The target was YmcA from Kurthia, a cell fate regulator of the YheA/YmcA/DUF963 family. Its binding site ran along helices that mix hydrophobic side chains with glutamates, glutamines and lysines. The binder was an antibody Fv, with its heavy chain (HC) and light chain (LC) each numbered sequentially. Every structure and binding outcome described here was computed, and none was measured.

Target sequence: MSHTKEEVLAKARQIAQMMEETEEVEFFKRAEKQIDANGKVSEIIAQMKALQKQAVNLQHFGKKQALAEVEAKIEALESTLYAMPIVEEFQVVQQEVNELLQMVSQTIVQRVDETTK

Starting binder: VH: DVQLQESGPSLVKPSQTLSLTCSVTGDSETPYSWSWIRKFPGNRLEYMGYVNSSGGTGYNPSLKSRISITRDTSKNQYYLDLNSVTTEDTATYYCANGRGIYWGQGTLVTVSA VL: DIVLTQSPATLSVTPGNSVSLSCRASQSFFSNFHWYQQKSHESPRLLIKYEDHLMSGIPSRFSGSGSGTDFTLSINSVETEDFGMYFCQQRYGPLYTFGGGTKLEIK

Co-folded model of the target and the binder:
């Protein structure tokens, strides 16, 4: 019933390796590669970053009207980005992996607590 | 120089619709999105949703079935409707522009029988 | 759902000392992270936009840093006017999420 600290850590490492082989983590790795390679996503992100830099400069120089126009464009691009199916799929997969990691973390904490009693 | 002012009832009964108005004065020609945010007792903030200059909206998923945000450009006003309120909707309600630079003073709305 | 976890919940500090406030996002995709201050009887005030861009009129003792899921607001040499609530905010898809807040109070 009781396990040594070393046995608990070895089990945790085994679980971590198995998690890398899970369907959820594998889908996340593929989704990440697909989104990183997507030219439209990267183009929108580059546009947003350039506009963010413009907004910082416009704020620095007190250009209220130009700043508002640039920030409206940033908002429109954010909305476009997050409406893209590939981005929506990435967000779903990321949420699923995060939930899996949370469940594993809770299981490890519970078993560590049982061992250290 | 933009000023925002929330207006509407300070007391609403459970199951009714909470309706608030945000009136904007000053720089009304800027094409901002307009947001509603609420602060619960205990100092937790919740972003409720927005309406942009095209009339498009985005809502917090926790509110999506109950919330509507609309705009009247001729009056430079935008509106929050929150249906089917409960006592858990008691909060200070703020309107703000989408940039988060301009905020109203906030209006406390209590939901109580 | 997105959760922004701020720590500590309360931070007691003697004026003149420096502090750091932490915010951790449960998920992140693109940098879109902001810090707000809310003093007693006031509306929230945007301090920092896009992780580290200080807003006009905000004292230079405030700074933001971080990336991915971990972000920090630093106040170098806290002044008495700095006490109040601090909130982080993230946009992730259609979600705009605030953290639970850190109360900065006099020690």
């Amino acid at each position: 019933m009781s396990h040594t600290k070393e046995e608990v850590l070895a089990k945790a490492r085994q679980i971590a390796q198995m998690m890398e082989e899970t369907e959820e983590v594998e889908f996340f790795k593929r989704a990440e590669k697909q989104i990183d390679a997507n030219g439209k996503v990267s183009e929108i992100i580059a546009q947003m970053k350039a506009l963010q830099k413009q907004a910082v400069n416009l704020q620095h120089f007190g250009k209220k009207q130009a700043l508002a126009e640039v920030e409206a464009k940033i908002e429109a691009l954010e909305s476009t980005l997050y409406a893209m199916p590939i981005v929506e799929e990435f967000q779903v997969v990321q949420q699923e992996v995060n939930e899996l990691l949370q469940m594993v973390s809770q299981t490890i904490v519970q078993r560590v607590d049982e061992t250290t009693k | 120089d933009v000023q925002l002012q929330e207006s509407g009832p300070s007391l609403v009964k459970p199951s009714q619709t909470l309706s608030l108005t945000c009136s904007v004065t000053g720089d009304s020609e800027t094409p901002y999105s307009w947001s509603w945010i609420r602060k619960f007792p205990g100092n937790r903030l919740e972003y409720m949703g927005y309406v942009n200059s095209s009339g498009g909206t985005g809502y917090n998923p926790s509110l999506k079935s109950r919330i509507s945000i609309t705009r009247d450009t001729s009056k430079n006003q935008y509106y929050l409707d929150l249906n089917s309120v409960t006592t858990e909707d008691t909060a200070t309600y703020y309107c703000a522009n989408g940039r988060g630079i301009y905020w109203g003073q906030g209006t406390l709305v209590t939901v109580s029988a | 759902d997105i959760v922004l976890t701020q720590s500590p919940a309360t931070l007691s500090v003697t004026p003149g000392n420096s502090v750091s406030l932490s915010c951790r996002a449960s998920q992140s995709f693109f940098s879109n992270f902001h810090w707000y201050q809310q003093k007693s009887h006031e509306s929230p005030r945007l301090l920092i936009k896009y992780e580290d861009h200080l807003m006009s009129g905000i004292p230079s003792r405030f700074s933001g840093s971080g990336s991915g899921t971990d972000f920090t607001l630093s106040i170098n040499s806290v002044e008495t006017e700095d006490f109040g609530m601090y909130f982080c905010q993230q946009r992730y898809g259609p979600l705009y999420t605030f953290g639970g807040g850190t109360k900065l109070e006099i020690k």

At the start, LC Phe29 and Phe30 lay against largely hydrophobic parts of the target, while HC Arg99 and LC Arg91 formed salt bridges with target Glu71 and Glu78, respectively. Each design was built from the template, meaning the best design so far, and compared with it. Below, binder residues carry HC or LC, and residues without a chain label belong to the target.

LC F30W was predicted to leave the binder gripping the target less tightly. LC Phe30 had rested against Ile45, Met48 and Lys49, whereas the tryptophan variant could not be placed reliably. The larger ring may have been hard to accommodate, and the template was kept.

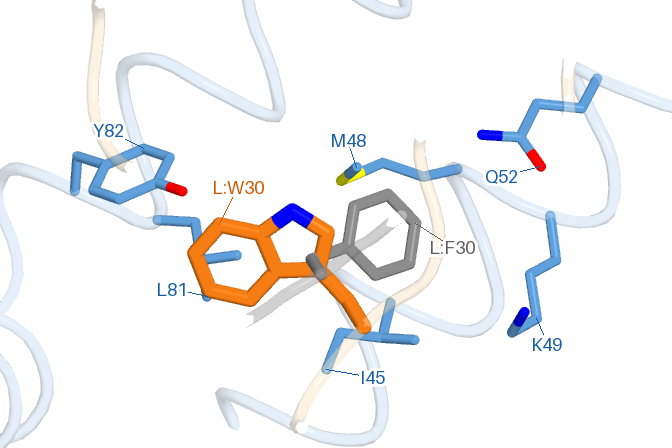
LC F30W near target Ile45, Met48 and Lys49, with the old side chain in gray, the new one in orange and target residues in blue. In every panel, a dashed line is a polar contact in that particular model; the text goes by what most predictions agree on, which may be fewer bonds.

The LC F30D variant was predicted to be far less able to bind. It too had no dependable docking position. Aspartate is short, charged and costly to remove from water, which probably made it a poor substitute for a ring lying against Ile45 and Met48.

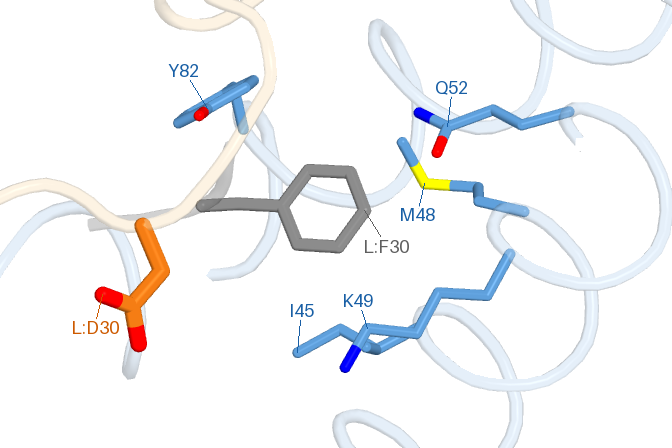
LC F30D laid onto the template's pose, near target Ile45, Met48 and Lys49.

With LC G93L, the target was expected to be held much more weakly. LC Gly93 had only grazed Tyr82 and Gln91, and the leucine variant gave no trustworthy complex. Glycine can matter without making much contact, and here it may have provided clearance or a loop shape that leucine could not. The starting design remained the template.

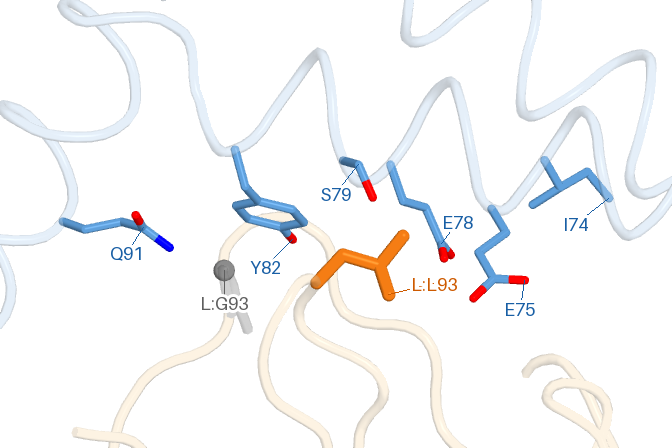
LC G93L laid onto the template's pose, near target Tyr82 and Gln91.

Adding HC Y50N/R99Y and LC F29Y/H53F together made predicted binding tighter. HC Tyr99 gave up the arginine's salt bridge but still lay against Leu67 and Glu71, and also reached Ala55 and Gln59. LC Tyr29 kept Ile35 and Phe90, left Leu81, Tyr82 and Val87, and met Glu32 and Asp36, hydrogen bonding to the latter. Tyrosine suits such a border between greasy and acidic surface. LC Phe53 added Lys53 to the histidine's contact with Val56, while HC Asn50 made no lasting contact where tyrosine had brushed Ser79.

The binder also shifted, bringing LC Phe30 to Ile35 and breaking the hydrogen bond from HC Ser33 to Glu75. No single change could be credited, and all four entered the new template.

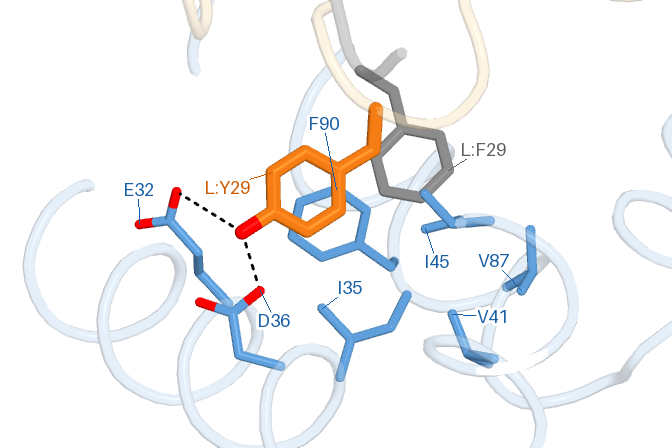
LC F29Y among target Glu32, Ile35, Asp36 and Phe90.

LC N32I greatly weakened the modelled binding. In the template, LC Asn32 hydrogen bonded to Gln52 and Glu78. Isoleucine's side chain can do neither, and the variant found no convincing position on the target, suggesting that this spot needed a polar group. The change was dropped.

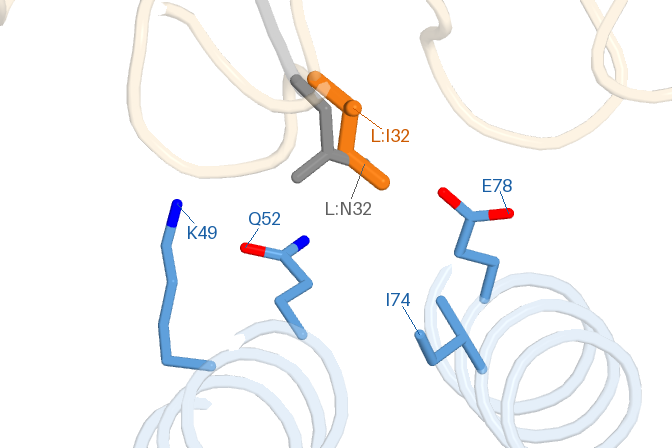
LC N32I near target Gln52 and Glu78.

The LC Y92H variant was predicted to be better able to bind. LC Tyr92 had leaned on Tyr82 and hydrogen bonded to Gln91, whereas histidine only skimmed Tyr82. The contacts did not explain the gain, but the change was carried into the template.

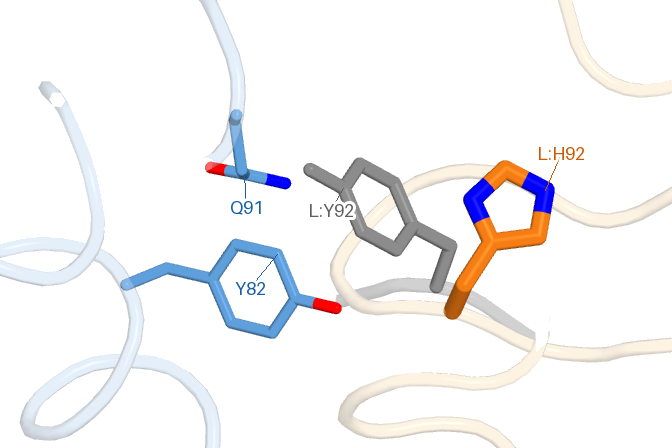
LC Y92H beside target Tyr82 and Gln91.

With LC Y50S, the modelled hold on the target was far weaker. LC Tyr50 had laid its ring against Gln52 and Val56 and hydrogen bonded to Glu71. Serine retains a hydroxyl but has neither the ring nor the reach, which may be why no reliable complex emerged. Tyrosine stayed.

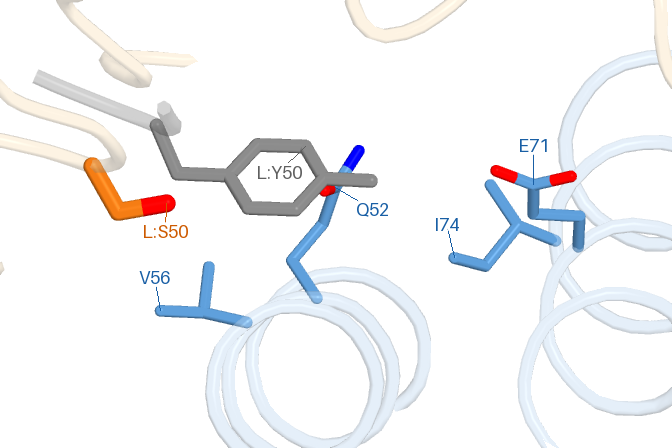
LC Y50S near target Gln52, Val56 and Glu71.

Adding HC Y32L/Y99K and LC Q27D/Y50N was expected to make binding much weaker. The variant could not be docked with confidence. It lacked HC Tyr99, which had covered Gln59, Leu67 and Glu71, as well as the ring of LC Tyr50. Also gone were LC Gln27, against Gln94, and HC Tyr32, lightly touching Lys64. Losing the well-engaged aromatics was a plausible cause, though the effects could not be separated, and none of the changes was kept.

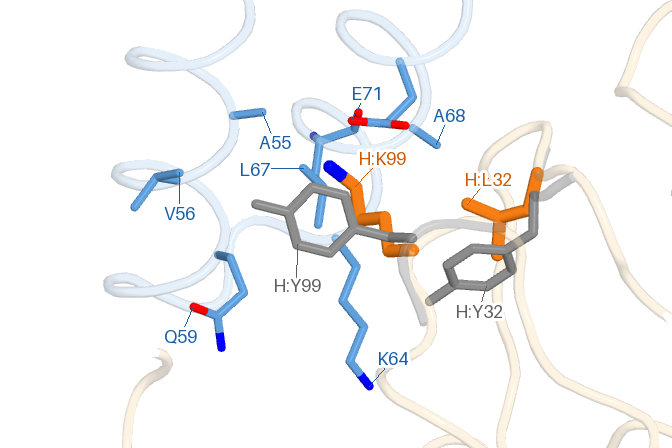
HC Y32L/Y99K laid onto the template's pose, near target Gln59, Lys64, Leu67 and Glu71.

LC F30M was predicted to loosen the binder's grip. By now LC Phe30 sat in a hydrophobic pocket of Ile35, Val41, Ile45, Leu81, Tyr82, Val87 and Phe90, with its backbone hydrogen bonded to Tyr82. Methionine retained only Leu81, and the hydrogen bonds from LC Asn32 to Gln52 and from the LC Gly93 backbone to Tyr82 also vanished. A flexible chain apparently filled the pocket less well than the ring, so the template stood.

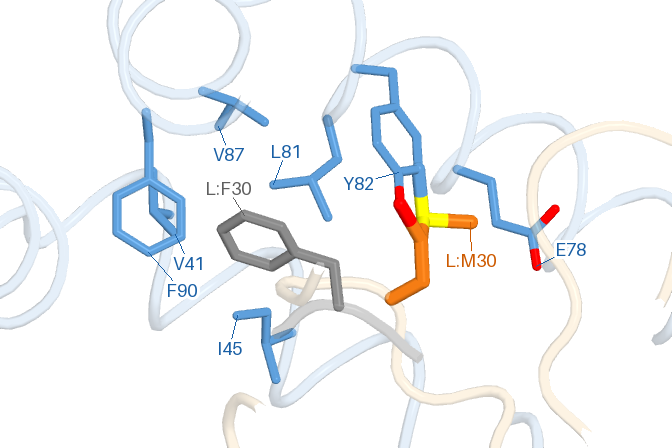
LC F30M among target Val41, Ile45, Leu81, Tyr82, Val87 and Phe90.

The HC Y99E variant was predicted to be less able to bind. In place of a ring spread over Gln59, Leu67 and Glu71, it put a negative charge close to Glu71, and the binder shifted. Repulsion and lost packing probably both contributed. HC Tyr99 was retained.

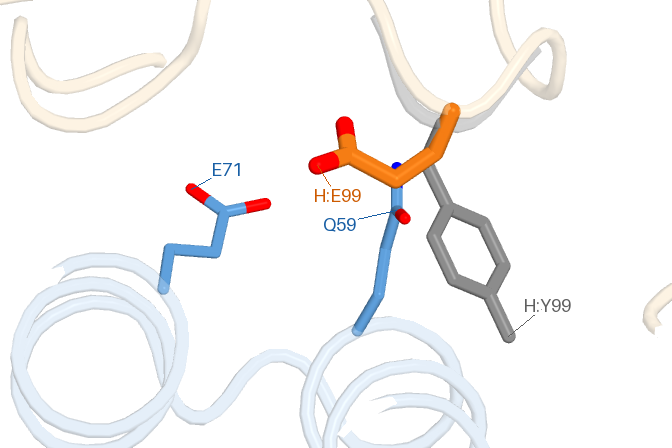
HC Y99E near target Gln59 and Glu71, with the old binder laid onto the new pose.

With HC E29H/Y99F and LC F53Y/H92L, the target was expected to be held more weakly. HC Phe99 left Gln59 and Leu67 to lie along Glu71, Ile74 and Glu75. LC Tyr53 kept Val56 but lost Lys53, LC Leu92 settled against Tyr82, and HC His29 lost the glutamate's faint contact with Gln65. Elsewhere, HC Tyr32 reached Ala68, but the LC Phe30 backbone no longer bonded to Tyr82. Even conservative swaps thus came with rearranged contacts, although no one change could be blamed. The set was discarded.

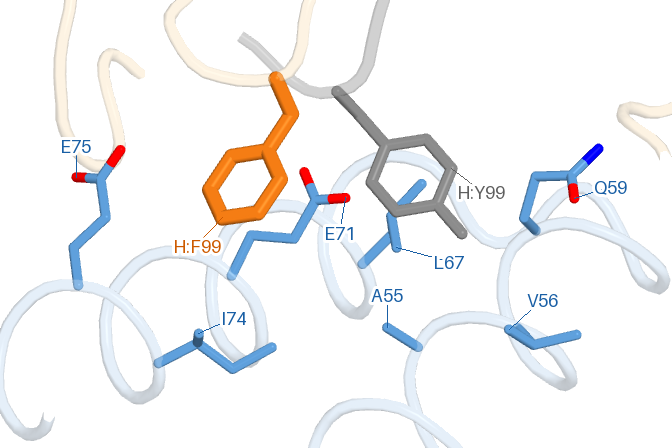
HC Y99F near target Gln59, Leu67, Glu71, Ile74 and Glu75.

Adding HC E29V/N52D and LC Y29F/G93Q made computed binding far weaker. LC Phe29 left Glu32 for the pocket that LC Phe30 had occupied, and LC Phe30 moved to Met48 and Lys49, much as in the starting design. LC Gln93 bonded to Ser79, where glycine's backbone had bonded to Tyr82. HC Val29 and HC Asp52 made no steady contact, and in the shifted pose HC Tyr99 lost Gln59 and Leu67. The tyrosine at LC 29 may have helped hold the newer arrangement, but this combination could not establish that. The template was unchanged.

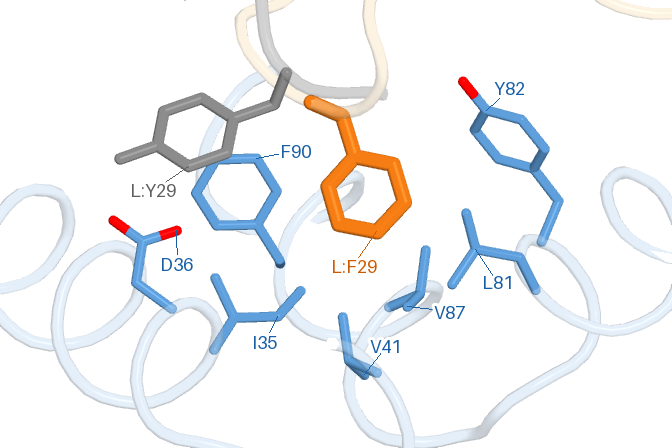
LC Y29F among target Ile35, Val41, Leu81, Tyr82, Val87 and Phe90.

HC Y102V was predicted to leave the binder holding the target less tightly. HC Tyr102 had made only glancing contact with Lys64, and valine made no stable contact. Although HC Asp27 gained a salt bridge to Lys64, LC Phe30 lost Ile35 and Val87, and HC Pro31 lost Ala68. The tyrosine may have helped to seat the binder indirectly, and it was kept.

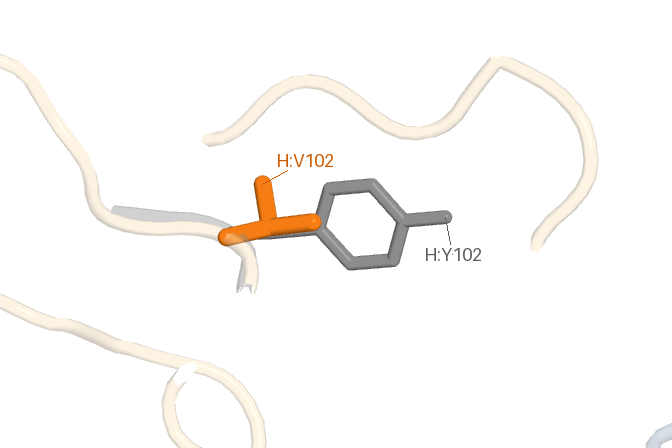
HC Y102V, with the old binder laid onto the new pose and no target residue close enough to be drawn.

The LC F30L variant was predicted to bind less well. Leucine preserved contact with Ile45, Leu81 and Tyr82, along with the backbone hydrogen bond, but did not reach Ile35, Val41, Val87 or Phe90. As with methionine, hydrophobicity alone seemed insufficient without the size and shape of phenylalanine, which stayed in place.

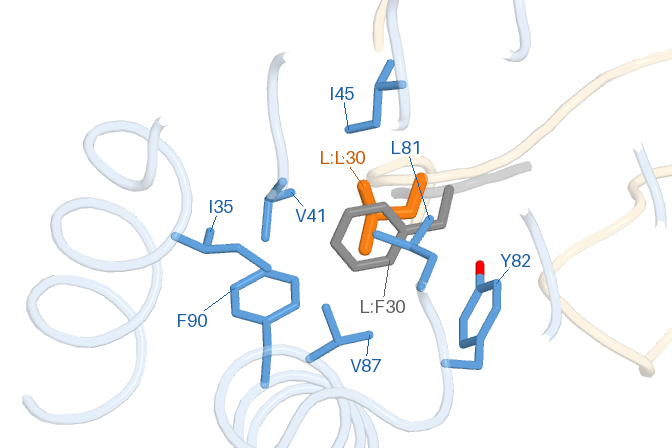
LC F30L among target Ile35, Val41, Ile45, Leu81, Tyr82, Val87 and Phe90.

With LC Y50D, the expected hold on the target was much weaker, and no credible pose was found. Like serine, aspartate removed the ring that had covered Gln52 and Val56. It also replaced a hydrogen bond donor to Glu71 with a like charge, a possible further penalty. The change was not adopted.

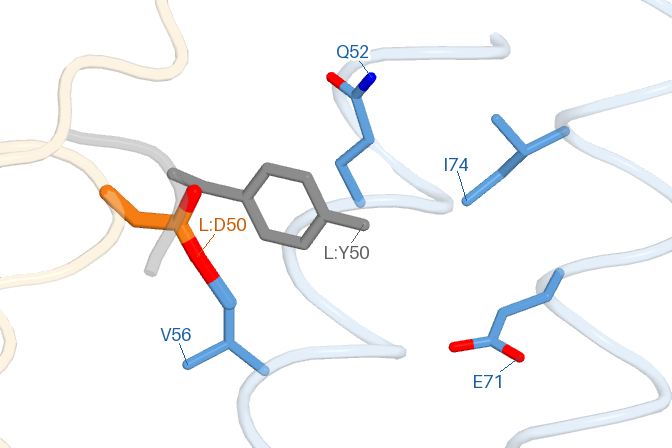
LC Y50D near target Gln52, Val56 and Glu71.

Adding HC N52G made little difference to predicted binding. Asparagine and glycine both lay at the fringe of Glu75, so the side chain apparently contributed little in this template. HC Asn52 was left as it was.

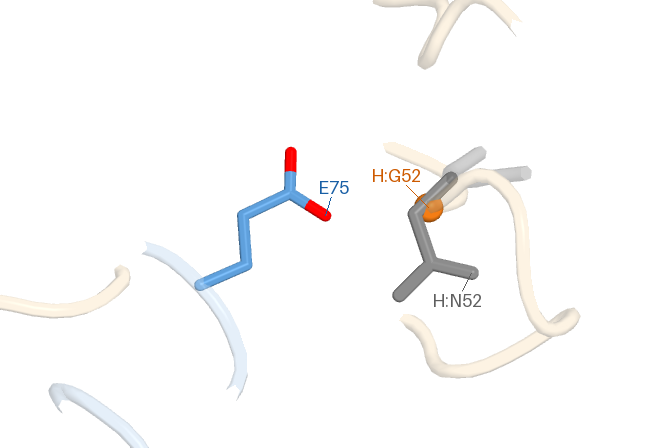
HC N52G beside target Glu75.

LC R91K was predicted to tighten binding. Lysine kept the arginine's salt bridge with Glu78, and the differences appeared elsewhere. HC Asp27 formed a salt bridge with Lys64, and HC Tyr32 came to rest on Ala68 and Glu71 as HC Pro31 left Ala68. The slimmer cation may have let the heavy chain settle differently. This design became the template.

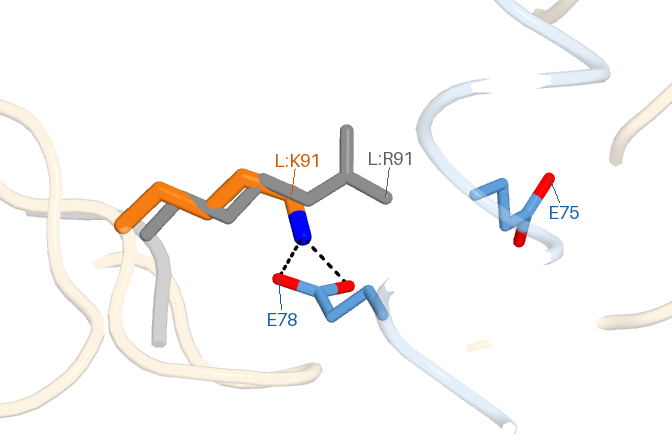
LC R91K near target Glu75 and Glu78.

The HC Y32D variant was predicted to be less able to bind. Once marginal, HC Tyr32 now stretched along Ala68, Glu71, Ala72 and Glu75 and hydrogen bonded to Glu75. Aspartate made no lasting contact, and the bond that HC Asn52 had by then formed with Glu75 disappeared. New interactions, including a salt bridge from LC Glu51 to Lys49, evidently did not compensate. A short acid was probably ill suited to this acidic helix face, and the change was rejected.

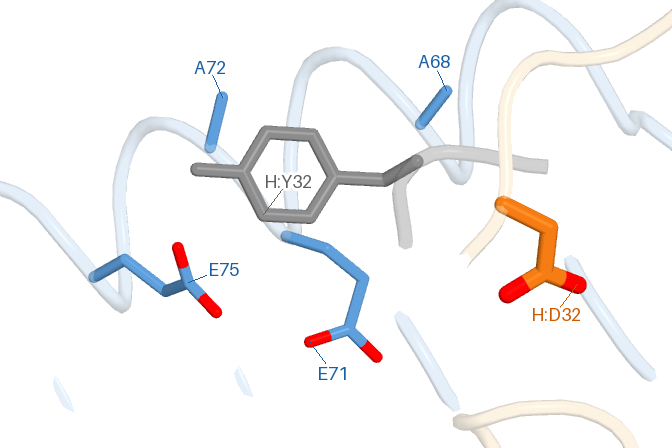
HC Y32D near target Ala68, Glu71, Ala72 and Glu75.

The best design overall therefore carried HC Y50N/R99Y and LC F29Y/H53F/R91K/Y92H. It was predicted to bind far better than the starting design, with moderate confidence in the modelled interface.

Final binder: VH: DVQLQESGPSLVKPSQTLSLTCSVTGDSETPYSWSWIRKFPGNRLEYMGNVNSSGGTGYNPSLKSRISITRDTSKNQYYLDLNSVTTEDTATYYCANGYGIYWGQGTLVTVSA VL: DIVLTQSPATLSVTPGNSVSLSCRASQSYFSNFHWYQQKSHESPRLLIKYEDFLMSGIPSRFSGSGSGTDFTLSINSVETEDFGMYFCQQKHGPLYTFGGGTKLEIK

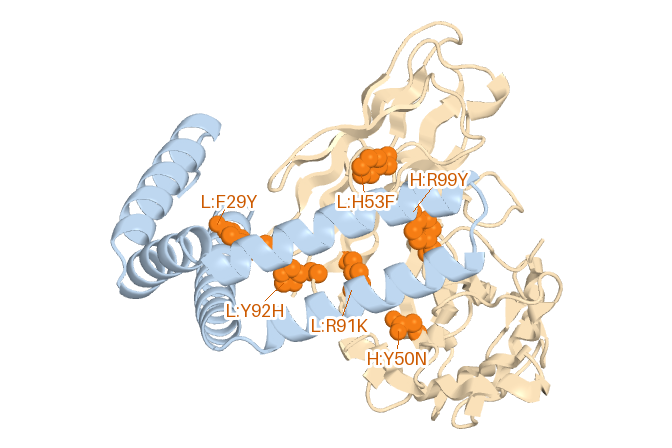
The whole final complex, with the target in pale blue, the binder in pale orange and side chains that differ from the start as orange spheres.

For this target, the predictions favored aromatic anchors supported by well-placed polar groups. LC 30 called for phenylalanine, which ended up in the pocket of Ile35, Val41, Ile45, Leu81, Tyr82 and Val87. Tyrosine was favored at LC 50 against Gln52 and Val56, at HC 99 across Gln59, Leu67 and Glu71, and at HC 32 along the helix from Ala68 to Glu75. LC Tyr29 by Glu32 and Phe90, and LC Phe53 by Lys53 and Val56, completed the aromatic surface, though neither was tested alone.

Among polar positions, the predictions favored asparagine at LC 32 to bond with Gln52, lysine over arginine at LC 91 to pair with Glu78, and histidine over tyrosine at LC 92. They also favored keeping LC Gly93 and HC Tyr102, despite their modest contacts. They argued against acidic side chains facing Glu71 and Glu75, against charge or a different size at LC 30, and against trading an anchoring ring for a short polar side chain.